# Designing a minibinder against BolA-like protein 2

Target, BolA-like protein 2: MSGYTKQYLEDKLRKELDAVHIDLEDISDGCGAKYNAIIVSPKFEGKALLERHRMVNTILAEELQVIHAFSQKTLTPKQWEEKKQA

Starting binder: QEIYSFEFKDLEEFYDLQENKELVDDKELKAFLEALDDEDYEVQLMYVNDGGNTRVIVKAYPIQQ

All structures and binding effects described here are computed, not measured.

1. The binder's first helix receives F14L and Y15E. Its Phe14 rests against target Leu50, while Tyr15 lies along target Arg54 and hydrogen-bonds to Asn57. The pair is predicted to be beneficial, and this mutant becomes the best design so far. Leu14 keeps the contact with Leu50, and Glu15 touches Leu50 and replaces binder Glu19 as the salt-bridge partner of Arg54. A well-placed negative charge may explain the gain, although neither mutation is tested alone.

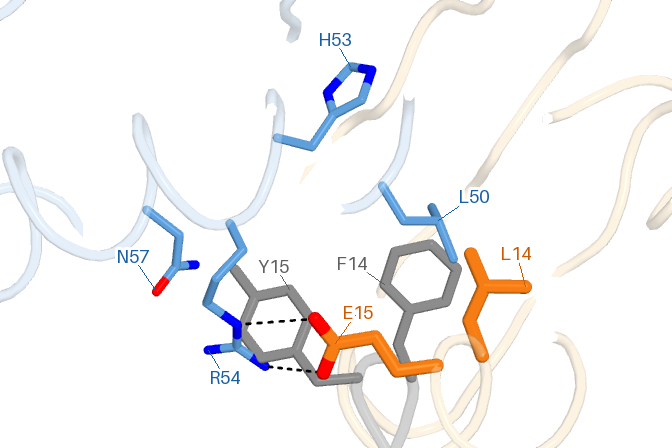
Y15E and F14L beside target Leu50 and Arg54, with old side chains gray, new ones orange and target residues blue. The close-ups each come from a single predicted structure, whose polar contacts are dashed; a bond that most other predictions lack is treated as absent in the text.

2. M46E changes a methionine on the binder's second strand that touches target Ser71, and I63V changes a loop residue with no lasting target contact. The result is predicted to be neutral, so neither is kept. Glu46 still touches Ser71, suggesting that this contact does not require a hydrophobic side chain.

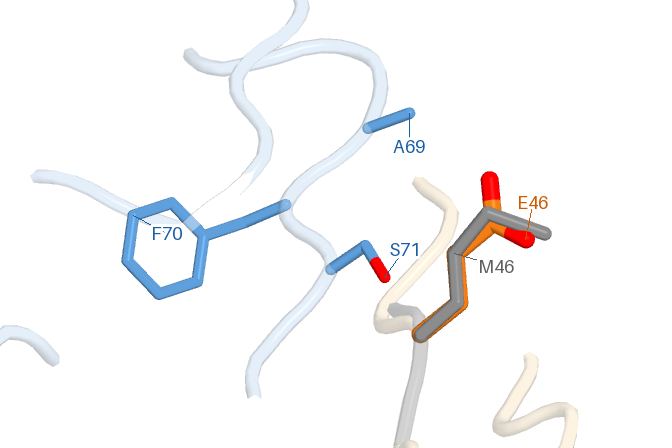
M46E near target Ala69, Phe70 and Ser71.

3. E12G, E15D, L36M and V43R come together. Binder Glu12 grazes target Arg54 and Glu15 pairs with it, while Leu36 and Val43 meet target Leu50 and Leu49, respectively. The mutant is computed to be unfavorable and is dropped. Asp15 keeps the salt bridge and Met36 reaches both leucines, but Arg43 sits near target Arg52. Charge repulsion may contribute, as may a helix-loosening glycine.

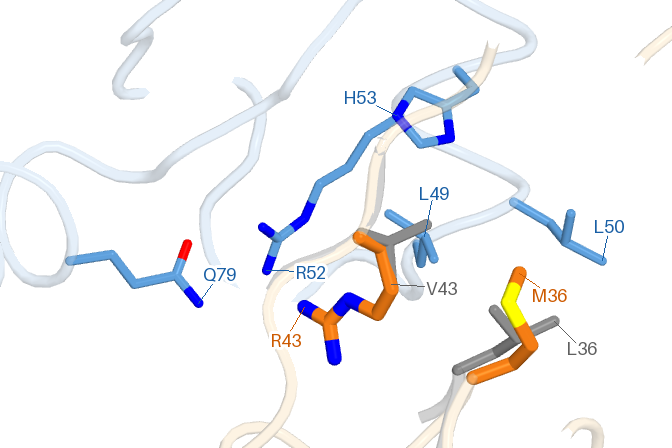
V43R and L36M with target Leu49, Leu50 and Arg52.

4. E15D, which shortens the partner of target Arg54, joins E42R, L45F and Y47Q. Binder Glu42 forms salt bridges with target Lys73 and Lys83, Leu45 lies against target His53 and Gln72, and Tyr47 meets target Asn57 and Leu64. Predicted to be damaging, the set is discarded. Arg42 loses both bridges, Gln47 retains only a backbone hydrogen bond to target Phe70, and Phe45 extends to target Leu49 and Leu50 as binder Leu36 loses its contact there. Any of these changes could be responsible.

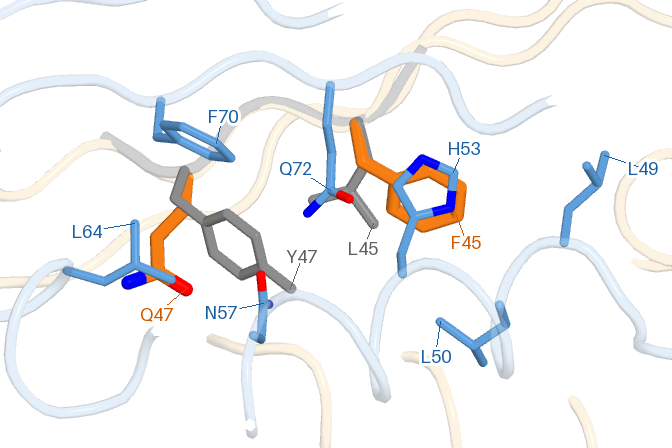
Y47Q and L45F among target Leu50, His53, Asn57 and Leu64.

5. D37E alters a second-helix residue with no steady target contact, and M46E again replaces the neighbor of target Ser71. The mutations are predicted to be harmless but bring no gain and are left out. Contacts are unchanged, consistent with two permissive positions.

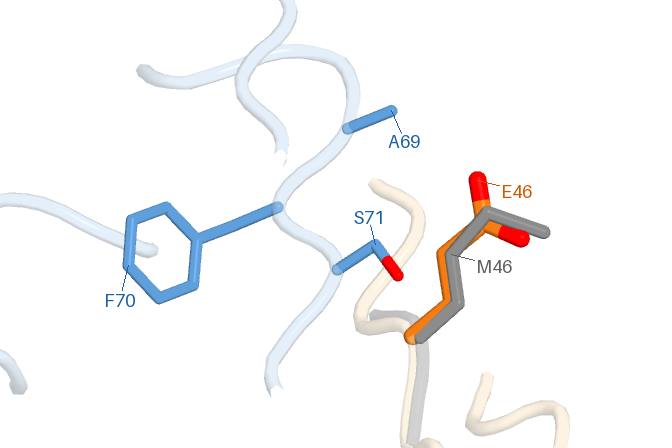
M46E opposite target Ser71 and Phe70.

6. L45Q and Y47V replace the binder leucine against target His53 and Gln72 and the tyrosine against target Asn57 and Leu64. This combination is predicted to be tolerated, and the best design so far stands. Val47 gives up the tyrosine's side-chain contacts, while Gln45 gains a hydrogen bond to Asn57, perhaps in compensation. Both keep their backbone bonds to the target strand.

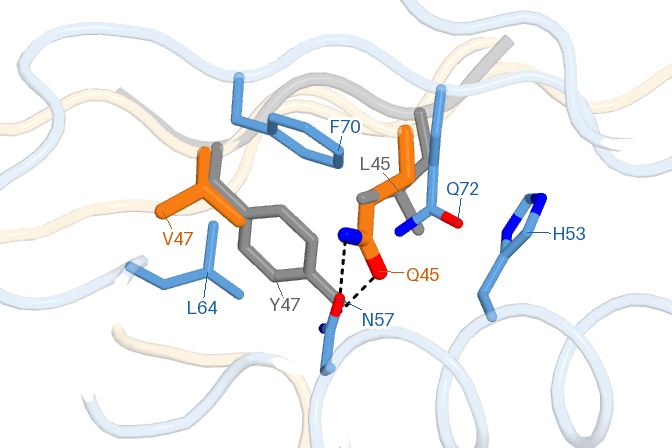
L45Q and Y47V with target His53, Asn57, Leu64 and Gln72.

7. L11I and V48E affect a binder leucine resting on target Arg54 and a valine skimming target His68 and Ala69. The effect is predicted to be harmful, and both are rejected. Ile11 makes only glancing contacts, and Glu48 just brushes His68. Isoleucine branches nearer the backbone than leucine and may fit less well, though the new charge could also matter.

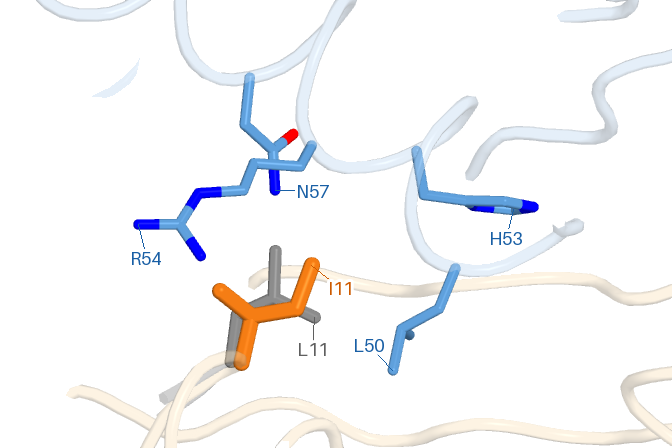
L11I facing target Leu50, His53, Arg54 and Asn57.

8. E12Q and M46N place amides where the binder grazes target Arg54 and touches target Ser71. The change is computed to be neither favorable nor unfavorable and is not adopted. Gln12 has no steady contact, and Asn46 adds a hydrogen bond to Ser71. Such a bond may earn little because it replaces bonds to water.

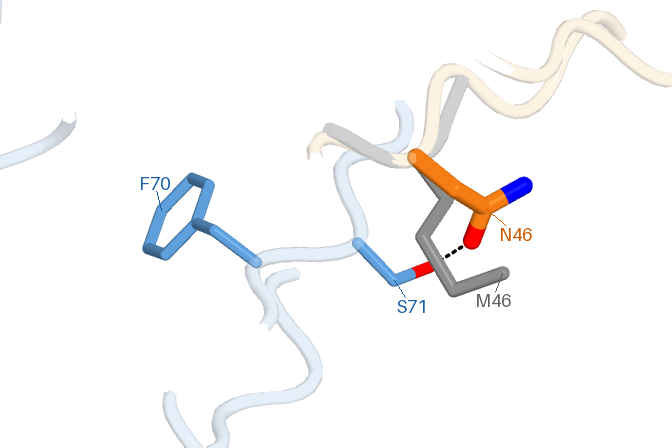
M46N beside target Phe70 and Ser71.

9. This mutant combines E12K, E42L, V48R and N49T. Binder Glu12 and Val48 make only light contacts, Glu42 pairs with target Lys73 and Lys83, and Asn49 hydrogen-bonds to target Gln65 and His68. It is predicted to be deleterious and is set aside. Leu42 touches Lys73 but cannot form salt bridges, and Thr49 loses the bond to the Gln65 backbone. These losses, or added positive charge near a basic surface, may explain the result.

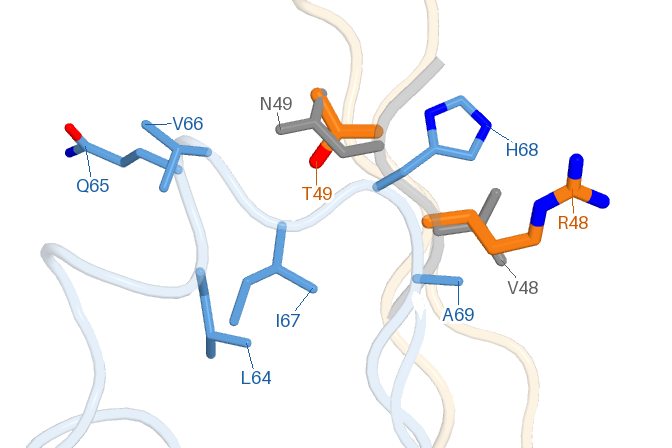
N49T and V48R near target Gln65, His68 and Ala69.

10. Q18H, Q44T, M46E and Y47V are made together. Binder Gln18 touches target Leu50, Gln44 meets target Ser71 and Lys73, Met46 also meets Ser71, and Tyr47 contacts target Asn57 and Leu64. The mutant is predicted to be highly advantageous and becomes the best design so far. His18, Thr44, Glu46 and Val47 touch Leu50, Lys73, Ser71 and Leu64, respectively, while the hydrogen bonds to Ser71 and Asn57 disappear. The contacts do not explain so large a gain, and no single mutation can be credited.

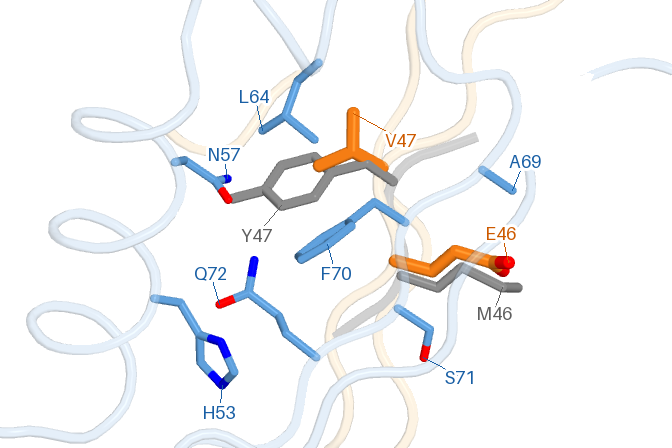
Y47V and M46E with target Asn57, Leu64, Phe70 and Ser71.

11. E12D and Q64P change binder helix and loop residues that at this stage have no steady target contact. Together they are predicted to be helpful, and both enter the best design so far. Asp12 forms a salt bridge with target Arg54, while Pro64 stays out of contact. The added bridge is a plausible cause, although proline may also stiffen the loop.

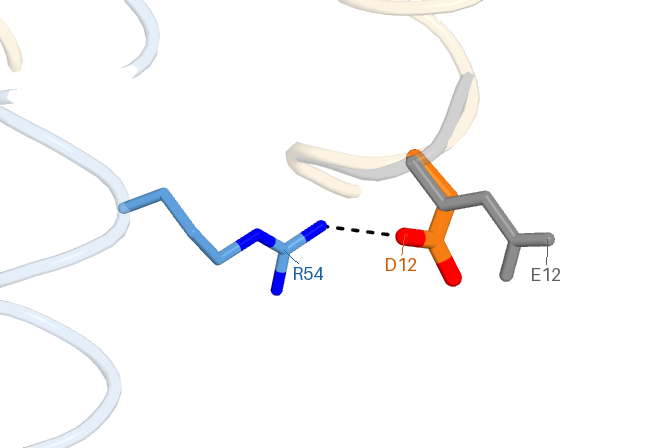
E12D beside target Arg54.

12. V43T and L45N introduce polar groups where binder Val43 meets target Leu49 and Leu45 meets target His53 and Gln72. The pair is computed to be strongly unfavorable and is dropped. Thr43 still touches Leu49, and Asn45 gains hydrogen bonds to target Asn57 and Gln72. These bonds may not repay the cost of stripping water from two polar side chains.

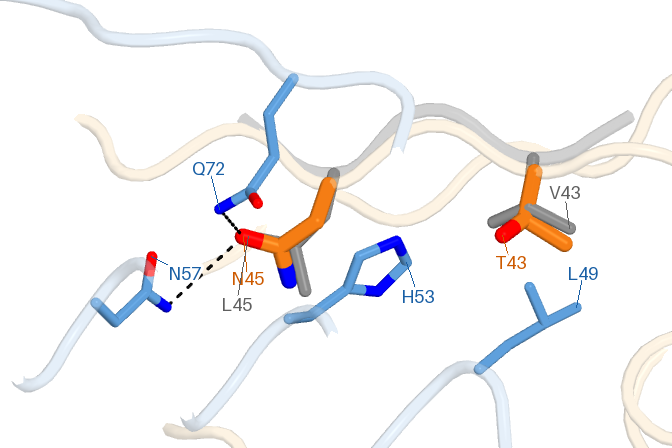
L45N and V43T with target Leu49, His53, Asn57 and Gln72.

13. D12T and E42S remove the binder acids paired with target Arg54 and with target Lys73 and Lys83. The outcome is predicted to be neutral, leaving the best design so far unchanged. Thr12 hydrogen-bonds to Arg54, and Ser42 scarcely reaches Lys73. These salt bridges thus appear dispensable, which cautions against blaming position 42 alone for earlier losses.

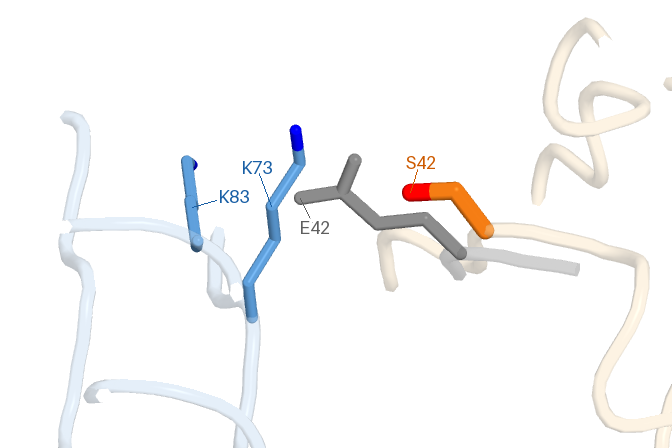
E42S near target Lys73 and Lys83.

14. L11E, L36E, L45R and V47F replace hydrophobic binder residues lying against target Arg54, Leu50, His53 and Leu64, respectively. Predicted to be severely damaging, the mutant is rejected. Glu11 hydrogen-bonds to target Asn57, Glu36 leaves Leu50, Arg45 reaches target Leu49 and Leu50, and Phe47 stays on Leu64. Binder Asp12 also loses its salt bridge. Placing charges around a hydrophobic patch is a likely cost.

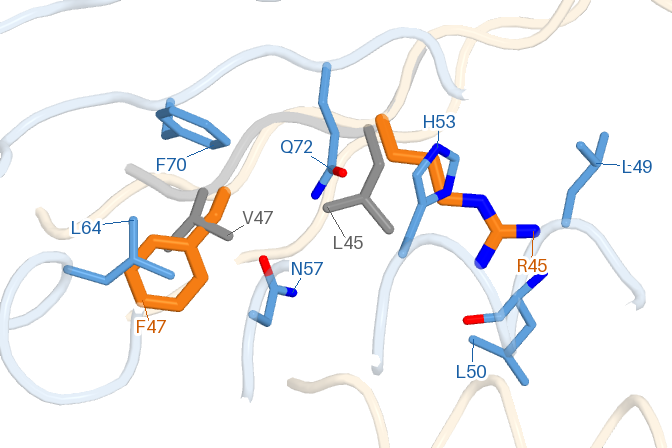
L45R and V47F among target Leu49, Leu50, His53 and Leu64.

15. L11S shrinks the binder leucine on target Arg54, and E42Q neutralizes the partner of target Lys73 and Lys83. The effect is predicted to be very harmful, and neither is retained. Ser11 makes only faint contact, Gln42 hydrogen-bonds to Lys83, and binder Leu45 and Val47 lose their packing against target Gln72 and Leu64. Since mutant 13 tolerates an uncharged position 42, losing Leu11 is the likelier cause.

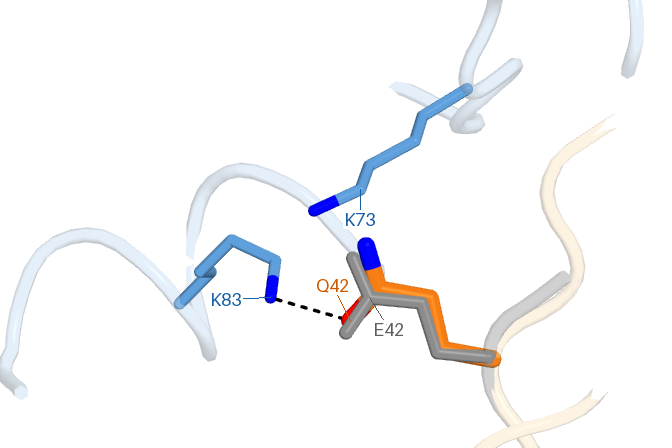
E42Q with target Lys73 and Lys83.

16. L11E, E42T, E46T and V48N alter the binder residues on target Arg54, beside the two target lysines, on target Ser71 and near target His68. This set is predicted to be strongly deleterious and is discarded. Glu11 gains a salt bridge to Arg54 and Thr46 a hydrogen bond to Ser71, but Thr42 lacks the lysine bridges and other strand contacts loosen. Polar bonds may be a poor substitute for hydrophobic bulk at position 11.

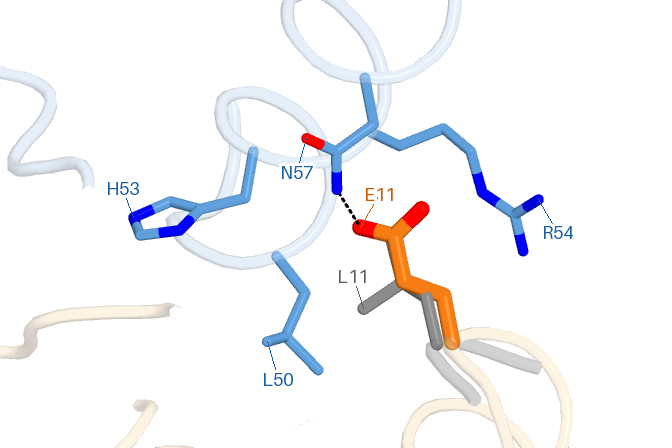
L11E facing target Arg54 and Asn57.

17. E42D and L45T shorten the binder acid paired with target Lys73 and Lys83 and the leucine against target His53 and Gln72. Computed to be unfavorable, they are not kept. Asp42 preserves both bridges, while Thr45 hydrogen-bonds to His53 and Gln72 but no longer nestles against the latter. The shorter reach at position 45 is the more probable problem.

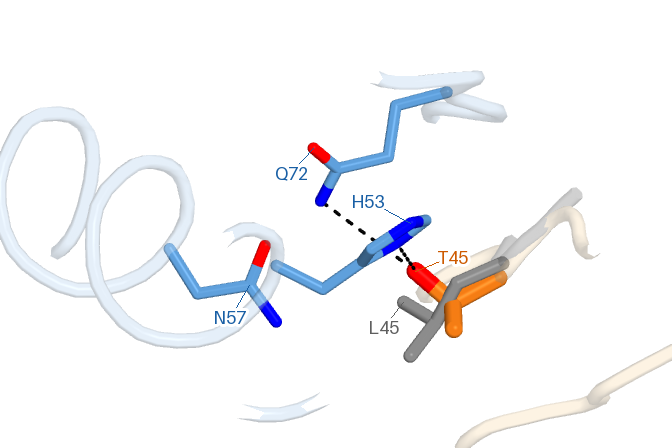
L45T beside target His53, Asn57 and Gln72.

18. L11F, T44I, L45Q and E46Q change binder residues touching target Arg54, Lys73, His53 and Ser71, respectively. The mutant is predicted to be tolerated, without displacing the best design so far. Phe11 spreads across target Leu50, His53 and Arg54, Ile44 stays on Lys73, and Gln45 and Gln46 hydrogen-bond to target Asn57 and Ser71. Phenylalanine and glutamine may each preserve enough of the original leucine's packing.

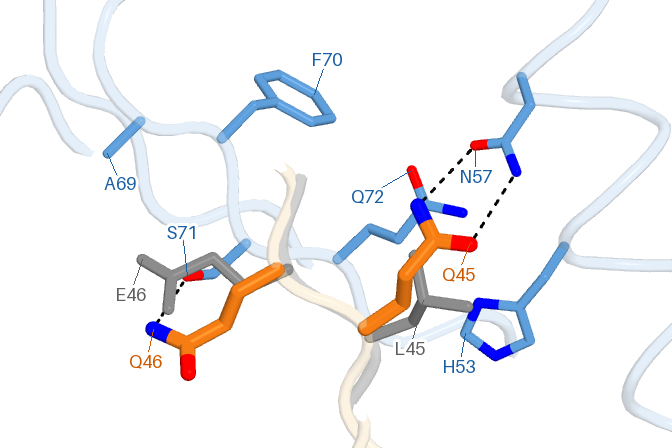
L45Q and E46Q with target His53, Asn57, Ser71 and Gln72.

The best design overall is mutant 11, which is computed to be far more favorable than the start and has a confidently predicted interface. It carries E12D, F14L, Y15E, Q18H, Q44T, M46E, Y47V and Q64P.

Final binder: QEIYSFEFKDLDELEDLHENKELVDDKELKAFLEALDDEDYEVTLEVVNDGGNTRVIVKAYPIPQ

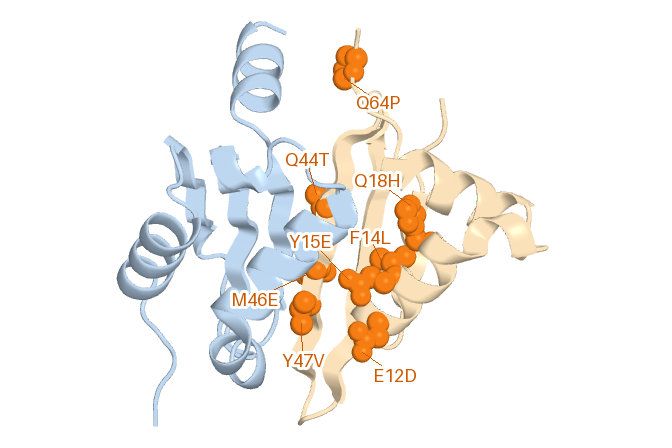
The final complex, with the target pale blue, the binder pale orange and side chains that differ from the start as orange spheres.

The predictions favor a binder whose second strand pairs with the target, through backbone hydrogen bonds from positions 45, 47 and 49 to target Gln72, Phe70 and His68. Along that strand, Val43 covers target Leu49, Val47 suffices for target Leu64, and Asn49 reaches the backbone of target Gln65. Position 45 suits leucine or glutamine, whereas asparagine, threonine, phenylalanine and arginine appear only in mutants predicted to be harmful. Position 46 is permissive, and Glu42 complements the target lysines without seeming essential.

On the binder's helices, the predictions favor Leu14, His18 and Leu36 around target Leu50, acids at 12 and 15 beside target Arg54, and leucine or perhaps phenylalanine at 11. They argue against small polar or acidic residues at 11, charges beside target Leu49 and Leu50, and positive charge near target Arg52. Each preference is inferred from combined mutations, but across them an added hydrogen bond is no dependable replacement for well-fitted hydrophobic contact.